Biochemist: A loop leucine ringed by binder side chains stands out at this site on the target, a Streptomyces protein of the pyridoxamine 5'-phosphate oxidase family. The binder is a nanobody, numbered sequentially along its chain.

Target: MSRATVELPAGTRAFLTSPRTATLTTLRPDGTPHVTPVHFTFDATTGLVRVTTRAAARKARNVSAGGPAARVALCQADGFRWVTLEGRAAVTDDPACLAEAVRRYTARYRTAPPTPLDLVVVEIAVDRVLSLNL

Starting nanobody: QVQLVESGGGLVQAGGSLRLSCAASGITLSSSNSGWYRQAPGKERELVAGIYAGGLLIYYADSVKGRFTISRDNAKNTVYLQMNSLKPEDTAVYYCAARERGKLGPIYWGQGTQVTVSS

A model of the two together, with the target as the first chain:
Amino acid sequence: MSRATVELPAGTRAFLTSPRTATLTTLRPDGTPHVTPVHFTFDATTGLVRVTTRAAARKARNVSAGGPAARVALCQADGFRWVTLEGRAAVTDDPACLAEAVRRYTARYRTAPPTPLDLVVVEIAVDRVLSLNL
Amino acid sequence: QVQLVESGGGLVQAGGSLRLSCAASGITLSSSNSGWYRQAPGKERELVAGIYAGGLLIYYADSVKGRFTISRDNAKNTVYLQMNSLKPEDTAVYYCAARERGKLGPIYWGQGTQVTVSS
């Protein structure tokens, strides 16, 4: 039984491992965009992006309100190099998912994320990749 | 109805110890995220220590690491904060807080207990 993967070129995978800030775009219930800087992790094996945030944060509320059809985009840029990861997103507070997100964040950014009591994870199942100059 | 009842605050000399307790009703702490916030005069409320559902994740603020220990007694549905080597900078109102697991649920708050550390 094979696991679903998102195949990315080696340069794109390397770019996504650097400890940089990205932007996350979510849609408000009225369809207008909400964009903020985020830290994230990307698991190339599963195609999953993880963003830690607060349950009350606009990005988390936007994803939750969008239901199973909620689509989001995450863009990491460095000058003329960039990648956008698009996919369906969901919010989870499952204990194992929280611990995994904190572990991956800590590995990428060399410090623990903010961990408020209302910590949640936005999980993005990446199904579309756009990039330039990688 | 969720109730969080703090106890154990008071006045203590620098270098001393206090143990805060928070008895919970209407919420099961073993399956919740719970912990302690503090607020000093003129400052924002900050998370001091947290113990998360399932016990897989424990948090301490950098300012208290090695001095404070959070723990939970599931049978008594109570979360504790053992505060050792107290400093005047630890003077604040300490609030028990808890959040049930669920889609975007609220944080519940206790009324707070004063901790005053004299030099």
């Amino acid at each position: 039984m094979s696991r679903a993967t998102v195949e990315l070129p080696a340069g794109t995978r390397a770019f996504l491992t650097s400890p940089r800030t990205a932007t996350l775009t979510t849609l408000r219930p009225d369809g207008t965009p909400h964009v903020t800087p985020v830290h994230f992790t990307f698991d190339a094996t599963t195609g999953l992006v993880r963003v830690t945030t607060r349950a009350a944060a606009r990005k988390a509320r936007n994803v939750s309100a969008g239901g199973p059809a909620a689509r989001v985009a995450l863009c990491q840029a460095d000058g003329f190099r960039w990648v956008t990861l698009e996919g369906r997103a969901a919010v989870t507070d499952d204990p194992a998912c929280l611990a995994e997100a904190v572990r991956r964040y800590t590995a990428r950014y060399r410090t623990a994320p903010p961990t408020p009591l209302d910590l949640v994870v936005v999980e993005i199942a990446v199904d579309r990749v756009l990039s330039l100059n990688l | 109805q969720v109730q969080l009842v703090e106890s154990g605050g008071g006045l203590v000399q620098a270098g001393g110890s206090l143990r805060l307790s928070c008895a919970a009703s209407g919420i099961t702490l073993s399956s919740s995220n719970s912990g302690w916030y503090r607020q000093a005069p003129g400052k924002e409320r900050e998370l001091v220590a947290g113990i998360y559902a399932g016990g897989l994740l424990i948090y301490y603020a950098d300012s208290v690491k090695g001095r404070f220990t959070i723990s939970r007694d599931n049978a008594k549905n109570t979360v504790y904060l053992q505060m050792n080597s107290l400093k005047p900078e630890d003077t604040a109102v300490y609030y028990c807080a808890a959040r049930e697991r669920g889609k975007l649920g609220p944080i519940y708050w206790g009324q707070g207990t004063q901790v005053t550390v004299s030099s």

Structural biologist: That leucine is the target's Leu117. However plausible they look, all the structures and binding effects here are computed, not measured. Each round changes the parent, meaning the best nanobody so far.

Biochemist: In CDR1, Asn33 touches the target's Leu117 and hydrogen-bonds to its backbone. True or false: Asn33→Val is predicted to cost binding.

Structural biologist: True, by a large margin. No reliable bound arrangement emerges, perhaps because valine cannot make that hydrogen bond.

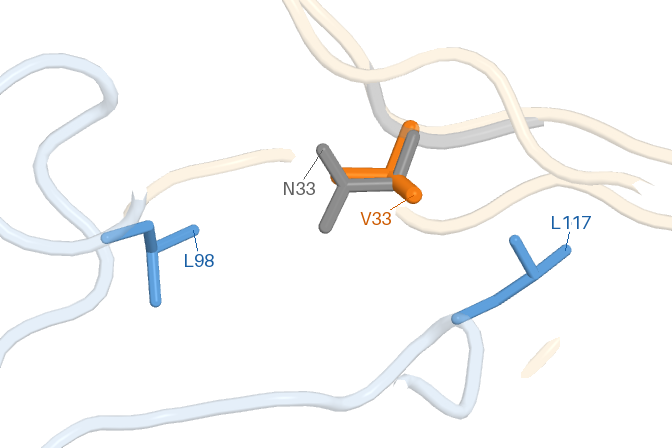
Asn33→Val near the target's Leu98 and Leu117, with the old side chain gray, the new one orange and target residues blue. The close-ups each come from a single predicted structure, whose polar contacts are dashed; the discussion ignores those that don't recur across predictions.

Biochemist: Is predicted binding diminished if that same Leu117 contact is changed by Asn33→Trp?

Structural biologist: Yes, greatly, and again the placement is uncertain. With both a small and a bulky replacement failing, the position seems to need asparagine's compact polar group.

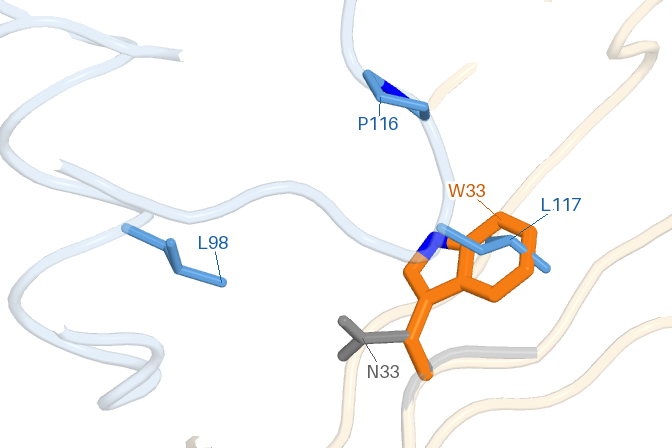
Asn33→Trp, overlaid on the parent's pose, near the target's Leu98, Pro116 and Leu117.

Biochemist: Tyr52 in CDR2 lies against the target's Thr115, Pro116 and Leu117, hydrogen-bonding to the backbone of the first two. Does Tyr52→Asn improve predicted binding?

Structural biologist: No, it is far worse, with no dependable model of the complex. Asparagine probably cannot replace the ring's broad contact.

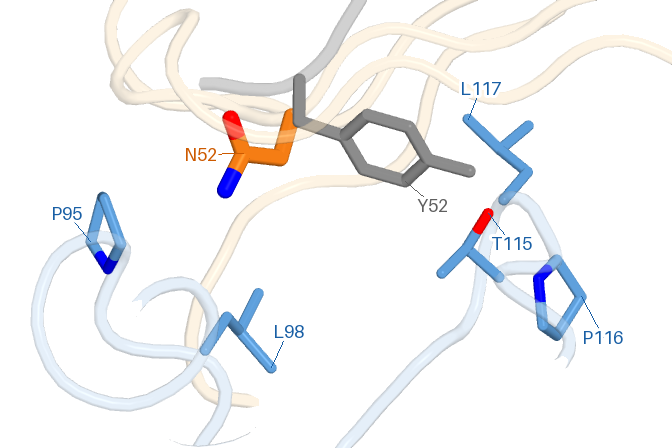
Tyr52→Asn beside the target's Thr115, Pro116 and Leu117.

Biochemist: Ser34 in CDR1 only grazes the target's Leu117. Does Ser34→Gln help or hurt?

Structural biologist: Neither, in the prediction. Glutamine is just as peripheral. The binder's Leu47 loses contact with the target's Pro116 and Leu117, and its Arg99 loses a salt bridge to Asp93, apparently at little cost. The parent stays.

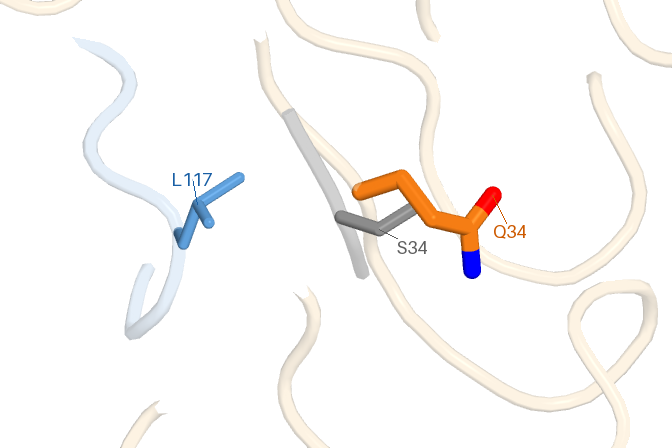
Ser34→Gln near the target's Leu117.

Biochemist: In CDR3, Arg99 and Arg101 form salt bridges with the target's Asp93, and touch its Asp118 and Pro95 respectively. True or false: Arg99→Glu with Arg101→Ser would weaken modelled binding.

Structural biologist: True. Glu99 still touches Asp118 but brings negative charge close to Asp93, while Ser101 hardly reaches the target. Repulsion and lost contact could both contribute.

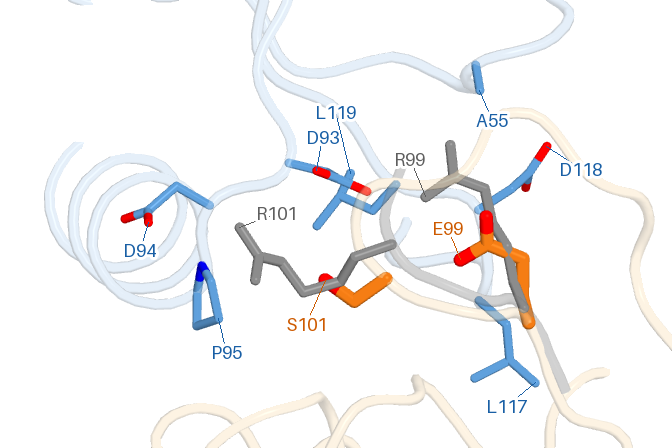
Arg99→Glu and Arg101→Ser around the target's Asp93, Pro95 and Asp118.

Biochemist: Tyr59 in CDR2 rests on the target's Thr115. Is predicted binding diminished by Tyr59→Gly?

Structural biologist: No, it is about the same. Glycine scarcely meets Thr115, and the binder's Leu47 leaves Pro116, so the ring looks dispensable. With no gain, the parent stays.

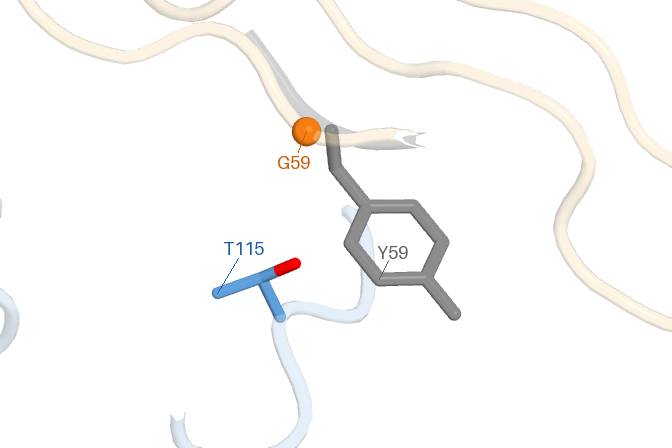
Tyr59→Gly beside the target's Thr115.

Biochemist: Back to Tyr52, with its packing and hydrogen bonds along the target's Thr115 to Leu117 stretch. Does Tyr52→Phe raise predicted binding?

Structural biologist: Yes, and this becomes the parent. The hydrogen bonds and the Pro116 contact go, but the ring keeps Thr115 and Leu117 and adds the target's Leu98 and Leu119. Without its hydroxyl, it seems to settle better among the leucines. Given the asparagine result, the ring is probably what matters.

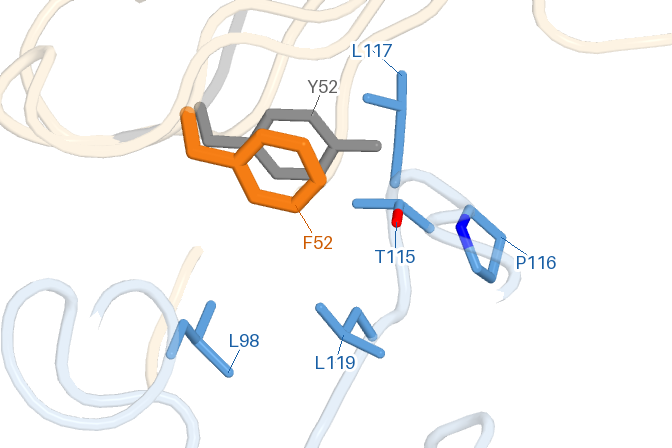
Tyr52→Phe among the target's Leu98, Thr115, Leu117 and Leu119.

Biochemist: Gly50 in CDR2 just brushes the target's Leu117. Does Gly50→Asp help or hurt?

Structural biologist: It is predicted to hurt. Aspartate hydrogen-bonds to the target's Thr115 and touches Leu117, but the binder's Leu47 loses Pro116 and Leu117. A charge against leucine may cost more than the new bond repays.

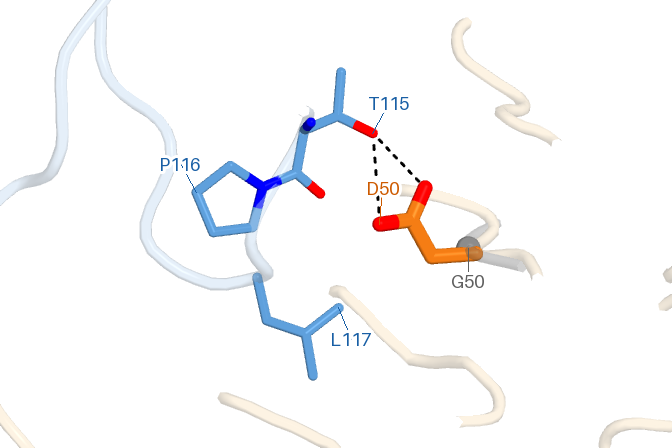
Gly50→Asp near the target's Thr115, Pro116 and Leu117.

Biochemist: Phe52 sits among the target's leucines and Thr115, and Leu57, also in CDR2, touches its Leu98 and Val102. True or false: Phe52→Tyr with Leu57→Ile is expected to cost binding.

Structural biologist: True, a great deal. Tyr52 recovers its hydrogen bonds but gives up Leu98 and Leu119, and Ile57 loses Val102. The binder's Leu56 shifts from the target's Ala96 to Ala99. Restoring tyrosine undoes an earlier gain; isoleucine may add to the loss, but is not tested alone.

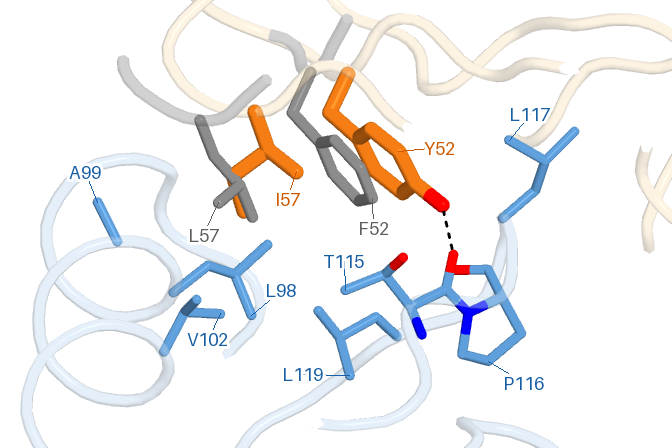
Phe52→Tyr and Leu57→Ile near the target's Leu98, Val102, Thr115 and Leu117.

Biochemist: Gly35 in CDR1 skims the target's Leu117, and the backbone of Gly102 in CDR3 hydrogen-bonds to its Asp93. Is predicted binding diminished by Gly35→Leu with Gly102→Ile?

Structural biologist: Yes, severely, and no convincing complex forms. Either side chain could crowd the interface or distort a backbone that needs glycine, and the pair doesn't reveal which.

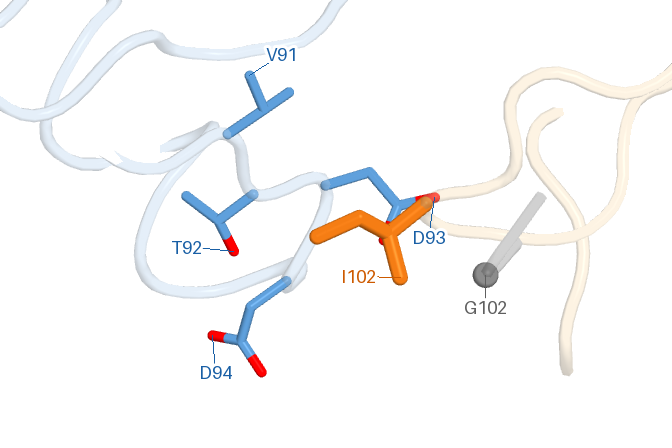
Gly102→Ile, overlaid on the parent's pose, near the target's Thr92, Asp93 and Asp94.

Biochemist: Tyr59 still rests on the target's Thr115. Does Tyr59→Leu improve modelled binding?

Structural biologist: No, it worsens. Leucine keeps Thr115, although the binder's Phe52 loses it and Leu47 loses Pro116. Since glycine is tolerated, the missing ring is an unlikely cause; leucine may disturb its neighbours.

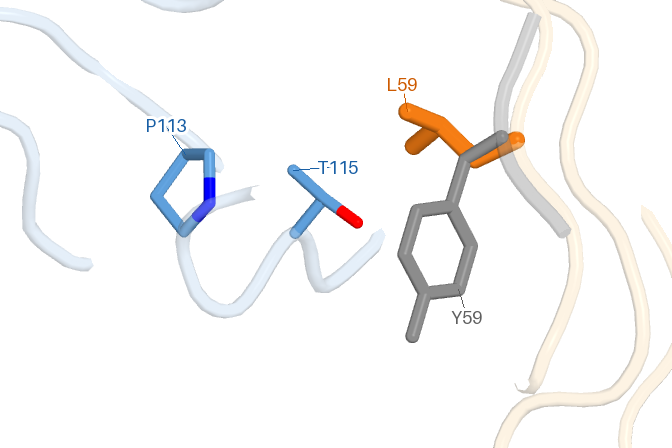
Tyr59→Leu near the target's Pro113 and Thr115.

Biochemist: Now pair that Thr115 contact with Arg101, which touches the target's Pro95 and holds Asp93 by a salt bridge and a backbone hydrogen bond. Does Tyr59→Lys with Arg101→Tyr help or hurt?

Structural biologist: Neither, as modelled, so the parent stays. Lys59 keeps Thr115, and Tyr101 lies along the target's Asp93, Asp94 and Pro95. The binder's Ala53 gains Pro95, while Leu47 loses Pro116. Packing may compensate for the salt bridge, though the changes could also offset each other.

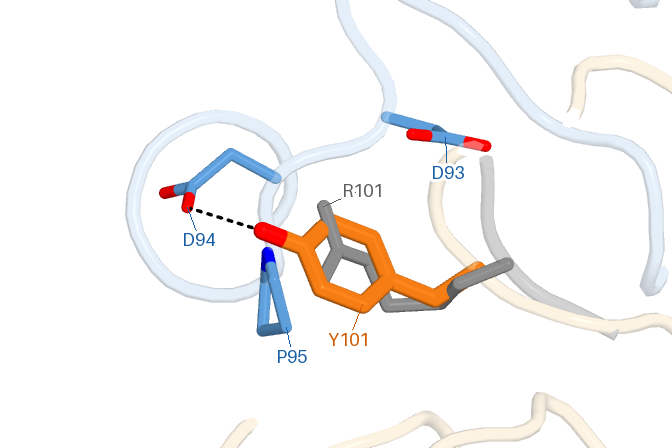
Arg101→Tyr beside the target's Asp93, Asp94 and Pro95.

Biochemist: Lys103 in CDR3 makes only glancing contact with the target's Asp93. True or false: Lys103→Leu would lower predicted binding.

Structural biologist: False; it gains binding and becomes the parent. Leucine rests against the target's Val91 and Asp93, plausibly covering nonpolar surface that lysine leaves unused. The gain comes despite the binder's Leu47 losing Pro116, Phe52 losing Leu119, and Arg101 losing its hydrogen bond to the Asp93 backbone.

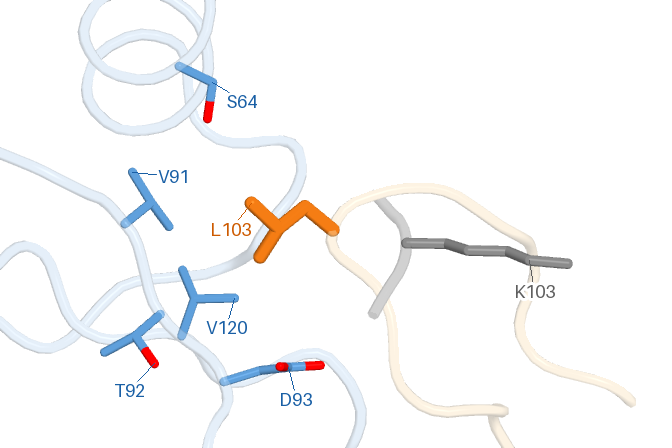
Lys103→Leu near the target's Val91, Thr92 and Asp93.

Biochemist: Tyr59 touches the target's Thr115, and Arg101 retains Pro95 and its Asp93 salt bridge. Is predicted binding diminished by Tyr59→Phe with Arg101→Gly?

Structural biologist: Yes. Phe59 keeps Thr115, whereas Gly101 leaves Pro95 and hardly meets Asp93. Both pairs with a small residue at 101 fare worse, which suggests a need for bulk there, though neither isolates it.

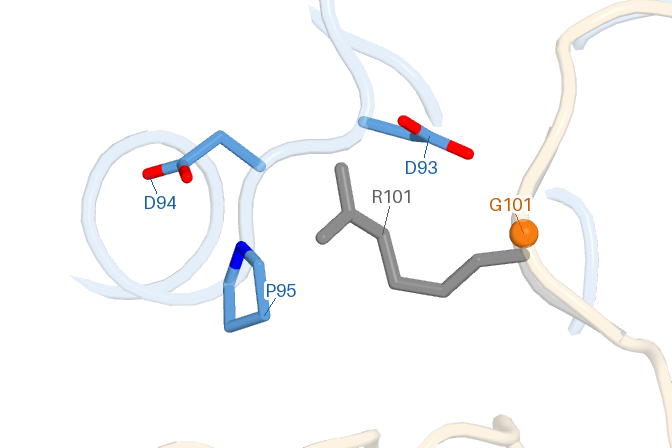
Arg101→Gly beside the target's Asp93, Asp94 and Pro95.

Biochemist: In this parent's CDR3, Arg99 lies against the target's Leu117 and Asp118, and Leu104 has no consistent contact. Does Arg99→Lys with Leu104→Ser raise predicted binding?

Structural biologist: Yes, and both changes are kept. Lys99 touches the same residues and Ser104 stays clear, while the binder's Leu103 gains the target's Thr92 and Ile107 regains Asp118. CDR3 may settle better, but the changed residues' own contacts don't explain the gain, and neither can take sole credit.

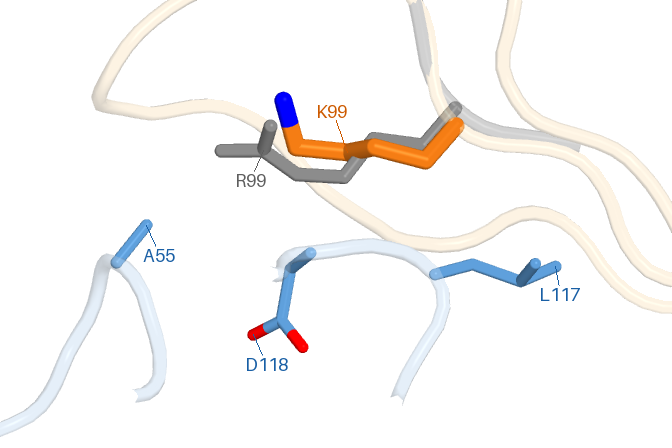
Arg99→Lys near the target's Leu117 and Asp118.

Biochemist: Which design comes out best overall?

Structural biologist: That one, carrying Tyr52→Phe, Arg99→Lys, Lys103→Leu and Leu104→Ser. Its predicted binding is far better than the starting nanobody's, and its interface is modelled with confidence.

Final nanobody: QVQLVESGGGLVQAGGSLRLSCAASGITLSSSNSGWYRQAPGKERELVAGIFAGGLLIYYADSVKGRFTISRDNAKNTVYLQMNSLKPEDTAVYYCAAKERGLSGPIYWGQGTQVTVSS

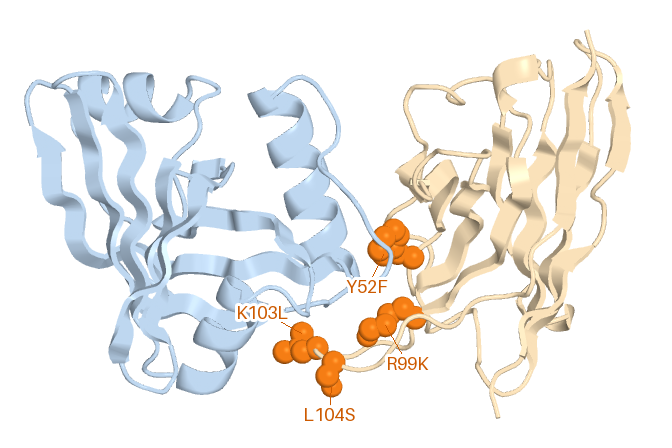
The whole final complex, with the target pale blue, the binder pale orange and side chains that differ from the start as orange spheres.

Biochemist: So what does this target want from a binder?

Structural biologist: The predictions favor enclosing its Leu117 with the binder's Tyr37, Leu47 and Phe52, while Asn33 hydrogen-bonds to its backbone. Position 52 does best with a ring lacking the hydroxyl. The binder's Leu56 and Leu57 supply nonpolar cover for the target's helix from Pro95 to Val102.

In CDR3, the favored design has Lys99 and Ile107 by the target's Asp118, a large side chain at 101 against Asp93 and Pro95, Gly102 offering its backbone to Asp93, and nonpolar Leu103 on Val91 and Thr92. Serine at 104 comes only as part of a pair.

The predictions argue against replacing Asn33, shrinking position 52, or putting aspartate at 50 or leucine at 59. Less certainly, since these changes come paired, they disfavor negative charge at 99, small residues at 101, isoleucine at 57, and bulky replacements for Gly35 and Gly102.